The target is a methyltransferase from Mycobacteriaceae.

Target sequence: MFRSRRHHILIEAGTYKGETTAFFAQHAEHVYSVELHQELFAAAEKRFAAQSNVTLIHGDSLIEIPKLVANCQGDPPLVFLDGHFSGMGTAEGIEMEPAESTLRKLTDVAPPGTTIVIDDLRLFGSGLAGFPQLDTITAAARTAFPRAVIRTGLDSIVIEVASEG

Starting nanobody, numbered sequentially along the chain: QVQLVESGGGLAKPGGSLRLSCVATGTITGVILMGWYRQAPGKDRELVAEIFLGLPWLYADSVKGRFTISRDDAKNAVYLQMSDLKSEDTAVYYCNIIDREHTEEEEDAPNYWGQGTRVTVSS

All structures and binding outcomes described here were predicted by computation, and none was measured.

## Candidate 1: L33M/F52W/L58V

L33M/F52W/L58V was predicted to destabilize the complex relative to the starting nanobody. Originally, L33 in CDR1 lay against the target's helical residues F23 and H27. In CDR2, F52 touched target L10, F23, F24 and H27, while L58 rested on target S4 and R5. The candidate could not be placed reliably, so its new contacts were unknown. Tryptophan may have crowded an already enclosed site, though any of the replacements could have been responsible.

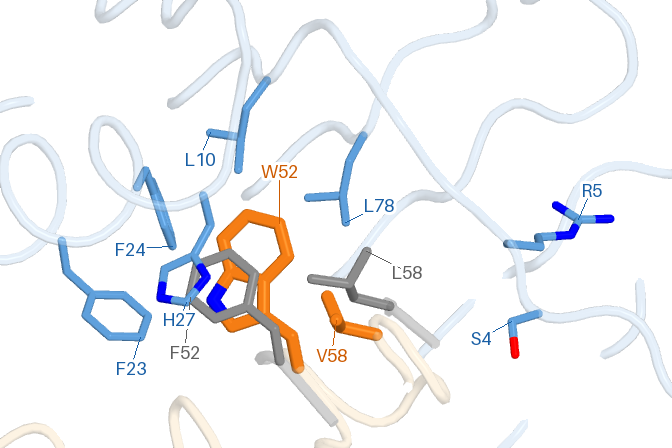
F52W and L58V near target S4, R5, F23, F24 and H27, with old side chains in gray, new ones in orange and target residues in blue. Only one of the repeated predictions is pictured each time, with dashes for its possible hydrogen bonds; only those that persist from model to model count as bonds in the text.

## Candidate 2: F52L/H102D/E105D

F52L/H102D/E105D came out ahead in the prediction and became the working design. The smaller L52 kept only target F23 from the phenylalanine's contacts. In CDR3, where neither H102 nor E105 had engaged the target steadily, D102 formed a salt bridge with target R122 and D105 grazed target E19. The new charge pair plausibly outweighed both the lost packing and a new approach of binder R71 to the like-charged target R151, but it was not tested alone.

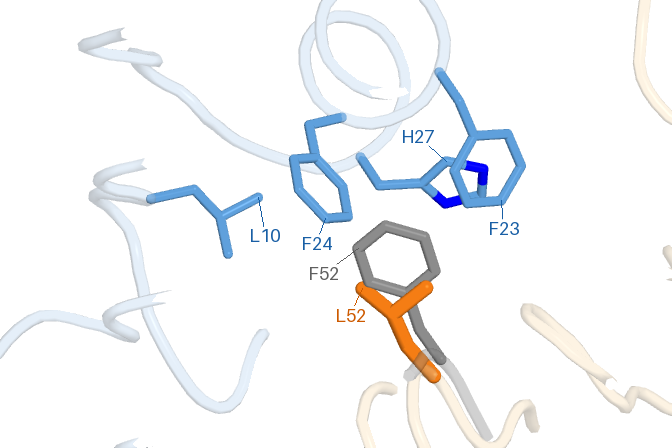
F52L beside target L10, F23, F24 and H27.

## Candidate 3: L53W/D105N

For L53W/D105N, the predicted effect was strongly negative. In the working design, L53 of CDR2 sat in a hydrophobic patch formed by target F24, L78 and F80, whereas D105 hardly reached the target. No dependable binding arrangement emerged. Because L53 was the more engaged residue, a poor fit of the bulky indole was the likelier explanation.

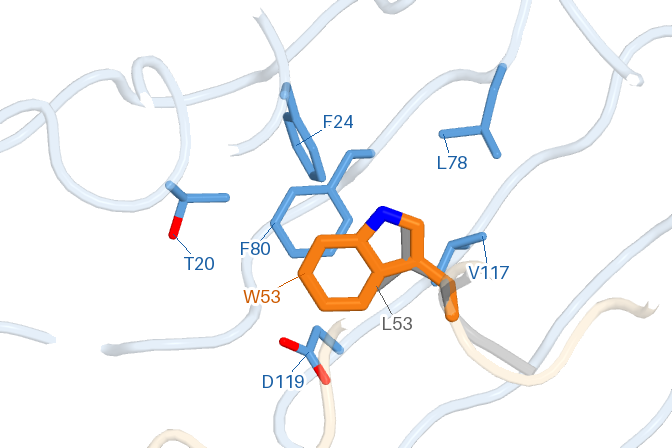
L53W, overlaid on the working design's pose, near target F24, L78, F80 and V117.

## Candidate 4: L55F/R100N

L55F/R100N fell far behind in the prediction. L55 in CDR2 had contacted target R6 and the strand residues T115 and V158, and R100 in CDR3 had formed salt bridges with target D119 and D120. The candidate's position on the target was uncertain. Neutral asparagine cannot supply those salt bridges, and a rigid ring may have fitted the strand surface less well than leucine.

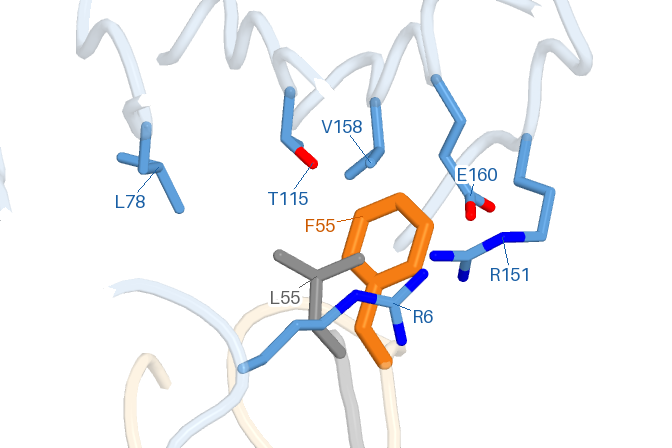
L55F, overlaid on the working design's pose, near target R6, T115 and V158.

## Candidate 5: P56W/W57L

P56W/W57L was predicted to destabilize the complex. P56 had only brushed target R6, but its CDR2 neighbor W57 had made a backbone-to-backbone hydrogen bond with that residue. W57 had also nestled against target R6, H7 and L78 and hydrogen-bonded to the backbone of target H27. No clear pose was found. Leucine lacks the indole's broad face and hydrogen-bond donor, and removing proline may also have loosened the loop.

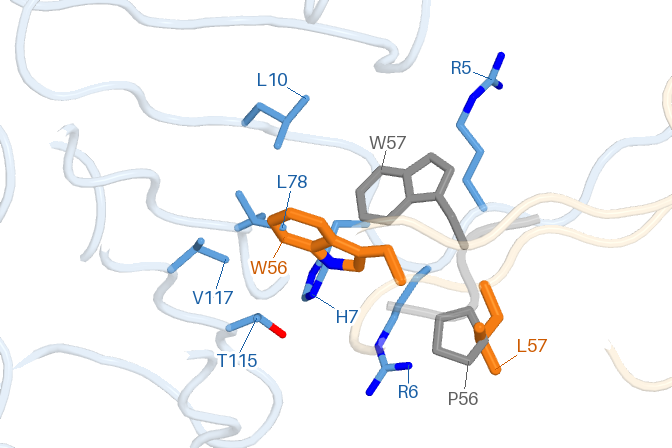
P56W and W57L, overlaid on the working design's pose, near target R6, H7 and L78.

## Candidate 6: W57E/L58F/E106G

The prediction put W57E/L58F/E106G well behind the working design. Besides exchanging W57 for a charged residue, it altered L58, which had lain along target R3 to R5, and E106 of CDR3, which had skimmed target E19. The binder found no settled position. Loss of the tryptophan's packing may have cost this design too much, although the other replacements could have contributed.

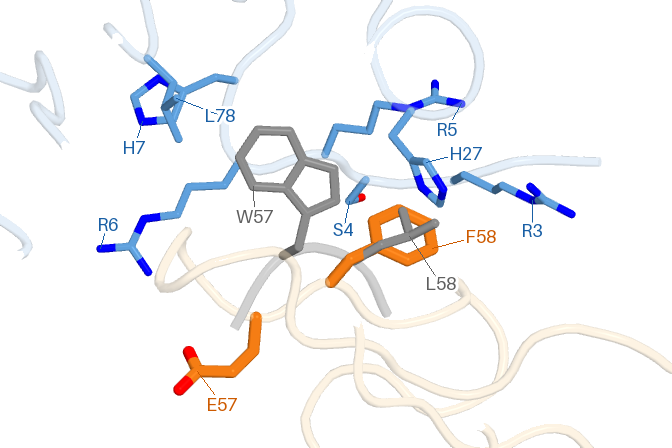
W57E and L58F, overlaid on the working design's pose, near target R3 to H7, H27 and L78.

## Candidate 7: L53Q/D105E

L53Q/D105E had a large negative effect in the prediction, which yielded no trustworthy pose. D105E merely restored the starting residue at a position on the edge of the interface. Suspicion therefore fell on Q53, since burying a polar amide against target F24, L78 and F80 would cost hydration with little in return.

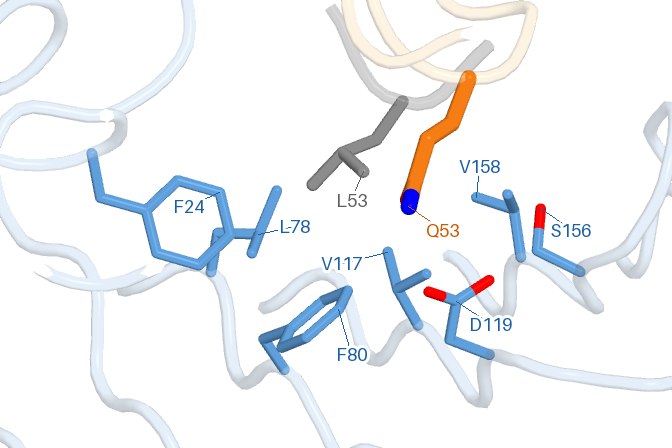
L53Q, overlaid on the working design's pose, near target F24, L78 and F80.

## Candidate 8: E104P/E106D

E104P/E106D left the predicted stability about the same, and the working design was retained. E104 in CDR3 had made a salt bridge and a backbone hydrogen bond with target K17, whereas P104 only grazed target Y16. D106, like E106, scarcely touched target E19, and binder G54 lost a backbone hydrogen bond to target R151. These polar contacts apparently contributed little, perhaps because water competed for them.

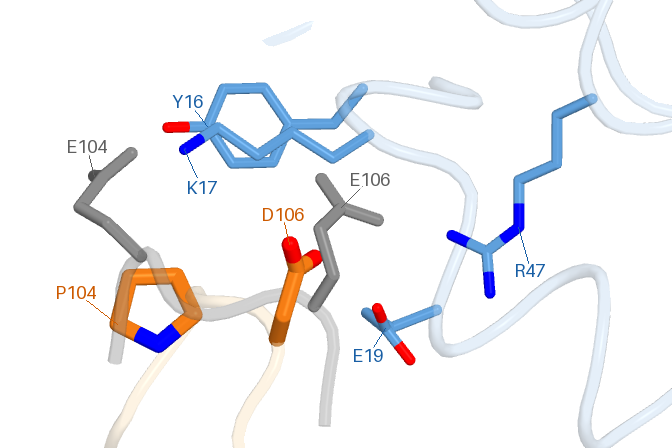
E104P and E106D near target Y16, K17 and E19.

## Candidate 9: L53N/R100Y

With L53N/R100Y, the predicted effect was negative. The binder adopted a different pose, in which N53 left the hydrophobic patch for target D119 and D120, hydrogen-bonding to D119. Y100, unable to form the arginine's salt bridges with those aspartates, instead lay against target E19, A22 and F23 and made a backbone hydrogen bond to target R47. The new contacts seemingly did not repay the loss of the original hydrophobic and charged pairings.

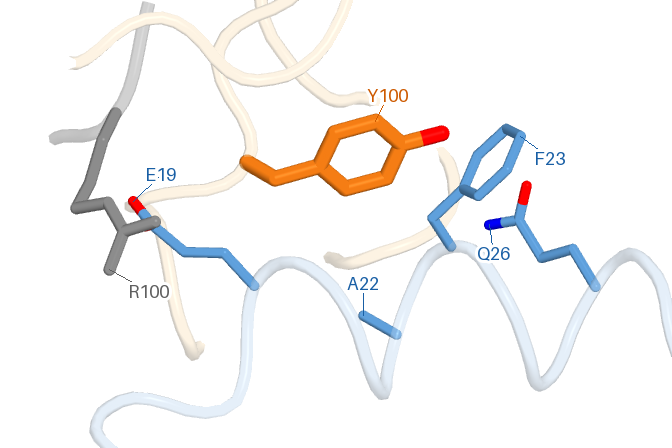
R100Y near target E19, A22, F23 and Q26, with the earlier binder overlaid on the new pose.

## Candidate 10: L33T/L55Y

L33T/L55Y was predicted to destabilize the complex severely. L33 had rested on target F23, and L55 on target R6, T115 and V158, but the candidate's contacts could not be established. Threonine offers less nonpolar surface than leucine. This was also another setback involving a ring at binder position 55, consistent with limited room there, although neither ring was tested alone.

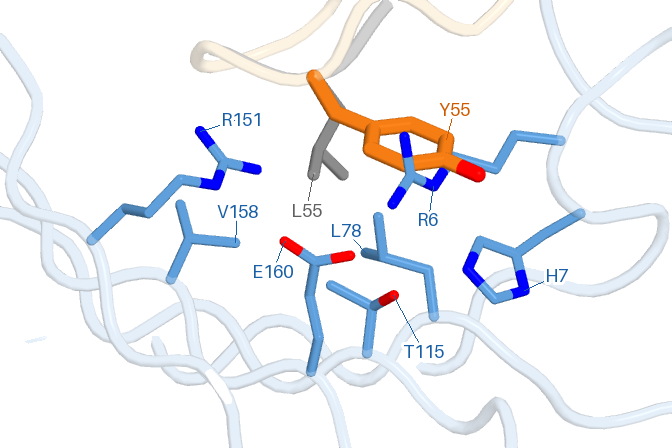
L55Y, overlaid on the working design's pose, near target R6, T115 and V158.

## Candidate 11: E50T/Y59Q

E50T/Y59Q came out far behind in the prediction, without a reliable pose. In CDR2, E50 had hydrogen-bonded to target H27, and Y59 had lightly touched target R3 and S4. Threonine may have been too short to reach the histidine, but these modest contacts did not readily explain so large a change.

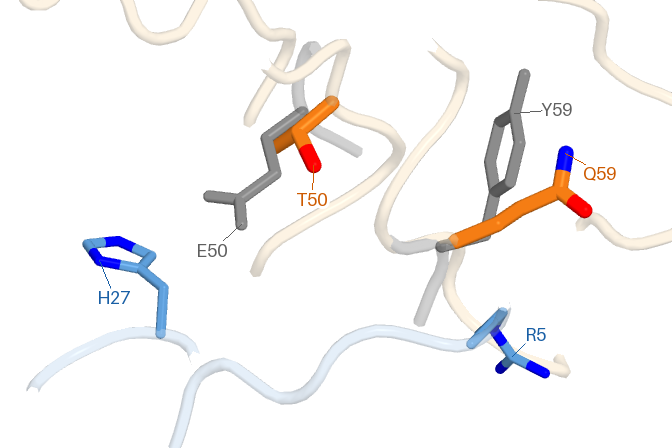
E50T and Y59Q near target R5 and H27.

## Candidate 12: W57E/E106D

The predicted effect of W57E/E106D was sharply negative, and the binder's placement was unresolved. E106D, at a position that barely reached target E19, had been tolerated in candidate 8. This pointed to W57E and suggested that the working design, at this stage, depended on the tryptophan's contacts with target R6, H7, H27 and L78.

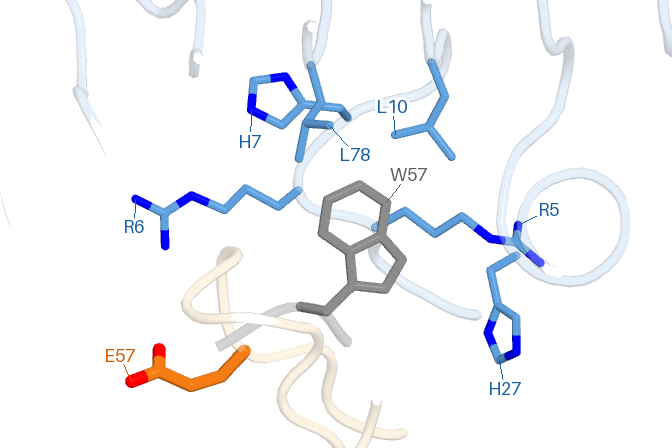
W57E, overlaid on the working design's pose, near target R6, H7, H27 and L78.

## Candidate 13: L33Y/R100N/D108H

L33Y/R100N/D108H was predicted to destabilize the complex markedly. L33 had touched target F23, R100 had paired with target D119 and D120, and D108 in CDR3 had made no consistent contact. No convincing pose resulted. Every candidate lacking R100 had now lost ground, which supported a need for positive charge at the aspartates, though each carried other replacements.

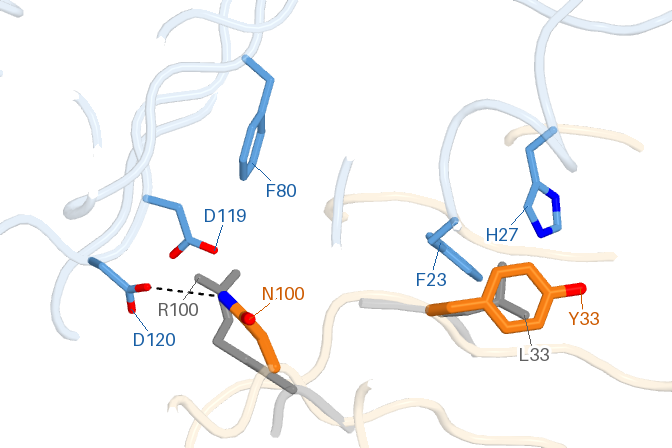
R100N and L33Y near target F23, H27, D119 and D120.

## Candidate 14: I32F/A109F

I32F/A109F was predicted to stabilize the complex greatly and became the working design. In CDR1, I32 had reached only target F23, whereas F32 spread across target T20, F23, F24 and F80. In CDR3, A109 had made no steady contact, but F109 lay against target E19, T20 and F23. Together the rings probably buried more of the target's aromatic helical face, though their separate shares were unknown.

Elsewhere, binder L55 gained contact with target E160 and W57 with target R5. Binder V31 lost target L154, and D102 came near the like-charged target D120.

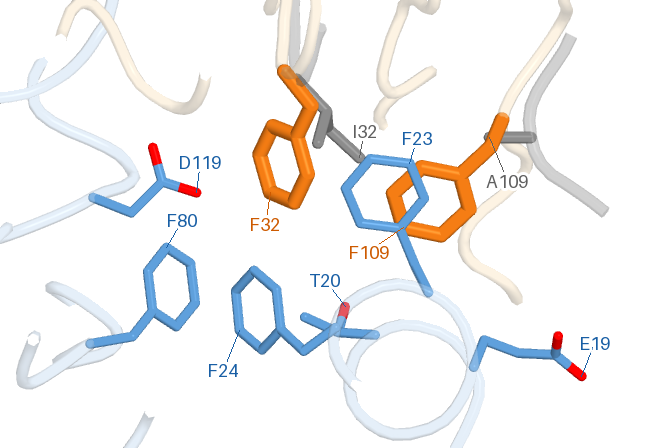
I32F and A109F against target E19, T20, F23, F24 and F80.

## Candidate 15: L55I/W57E/L58Y

L55I/W57E/L58Y came out roughly level in the prediction and was not carried forward. I55 kept the leucine's contacts and added target R6, while Y58 touched target S4 and R5 but no longer R3. E57 gave up much of the tryptophan's packing, yet preserved the backbone bond with target R6 and hydrogen-bonded to target H7. Binder E50 gained a salt bridge with target R5, and P56 lost a backbone bond to target R6.

W57E had appeared in two large setbacks, so its tolerance here was informative. The added phenylalanines may have reduced reliance on W57, or the neighboring replacements may have compensated.

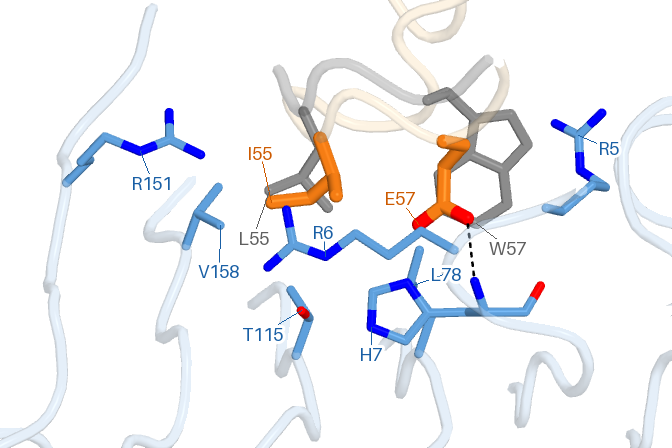
W57E and L55I near target R5, R6, H7, T115 and V158.

## Candidate 16: L53F/D105E

L53F/D105E made no appreciable difference in the prediction, so the working design stood. F53 covered target F24, L78, F80 and V117 just as L53 had, adding a backbone hydrogen bond to target R151. E105 made a backbone hydrogen bond to target K17, which D105 had only brushed. Binder L55 gained target R6, and L58 lost target S4. The hydrophobic patch thus seemed to accept phenylalanine without rewarding its extra size.

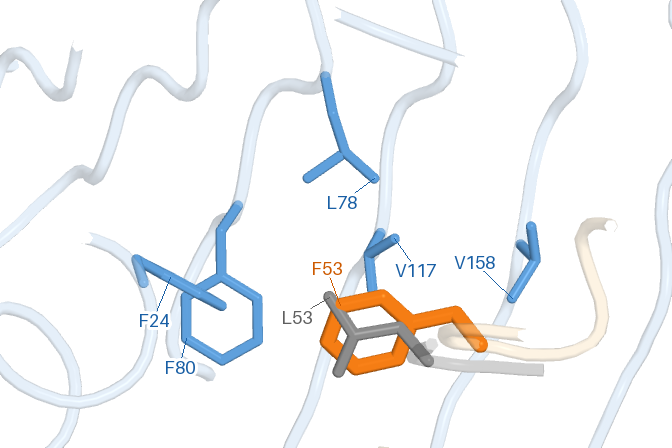
L53F among target F24, L78, F80 and V117.

## Candidate 17: L58S/E107R

L58S/E107R came out ahead in the prediction and was adopted. In CDR3, E107 had touched target E19 and hydrogen-bonded to target T20. R107 kept these contacts, added a backbone bond to E19, and formed salt bridges with target D82, D119 and D120. Binder R100 gained a salt bridge with target D155, although it also approached the like-charged target R122.

S58 retained only target R5, which binder W57 no longer touched, while L55 gained target R6. Since position 58 lost contacts, the charge reversal beside the acidic cluster was the likelier source of the improvement.

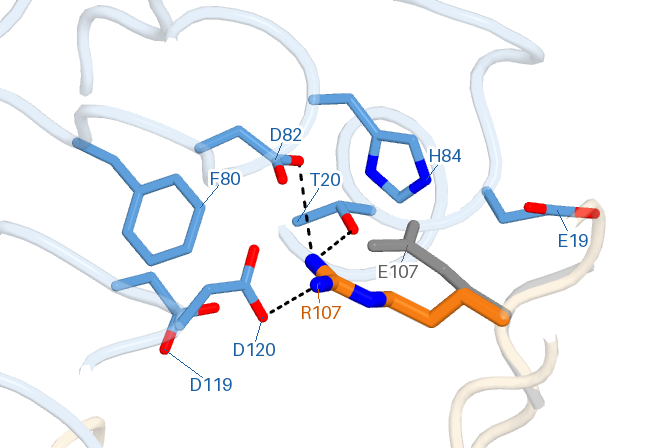
E107R near target E19, T20, D82, D119 and D120.

## What the predictions favored

Candidate 17 was the best design overall, far ahead of the starting nanobody in the prediction and with a confidently modelled interface. It carried I32F/F52L/L58S/H102D/E105D/E107R/A109F.

Final sequence: QVQLVESGGGLAKPGGSLRLSCVATGTITGVFLMGWYRQAPGKDRELVAEILLGLPWSYADSVKGRFTISRDDAKNAVYLQMSDLKSEDTAVYYCNIIDREDTEDERDFPNYWGQGTRVTVSS

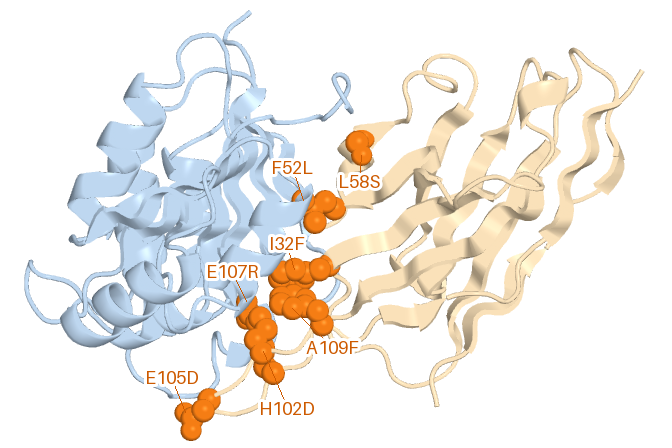
The final complex, with the target in pale blue, the binder in pale orange and side chains that differ from the start as orange spheres.

The predictions favored broad nonpolar coverage of the target's helix around F23 and F24 and the adjoining L78 and F80. Binder F32 and F109 supplied aromatic surface, supported by L33, L52 and I98, with leucine or phenylalanine at position 53. They also favored matched charges, with binder R100 and R107 at the target's aspartate cluster and D102 facing target R122.

In CDR2, leucine or isoleucine at position 55 suited target T115 and V158. The backbone at position 57 paired with target R6, and tryptophan was the safest side chain there, although glutamate was tolerated in one later setting. Binder positions 104 to 106 appeared more permissive.

The changes to avoid, judging from combined replacements, were polar residues or tryptophan at binder position 53, tryptophan at 52, aromatic rings at 55, loss of L33 or R100, and joint replacement of E50 and Y59.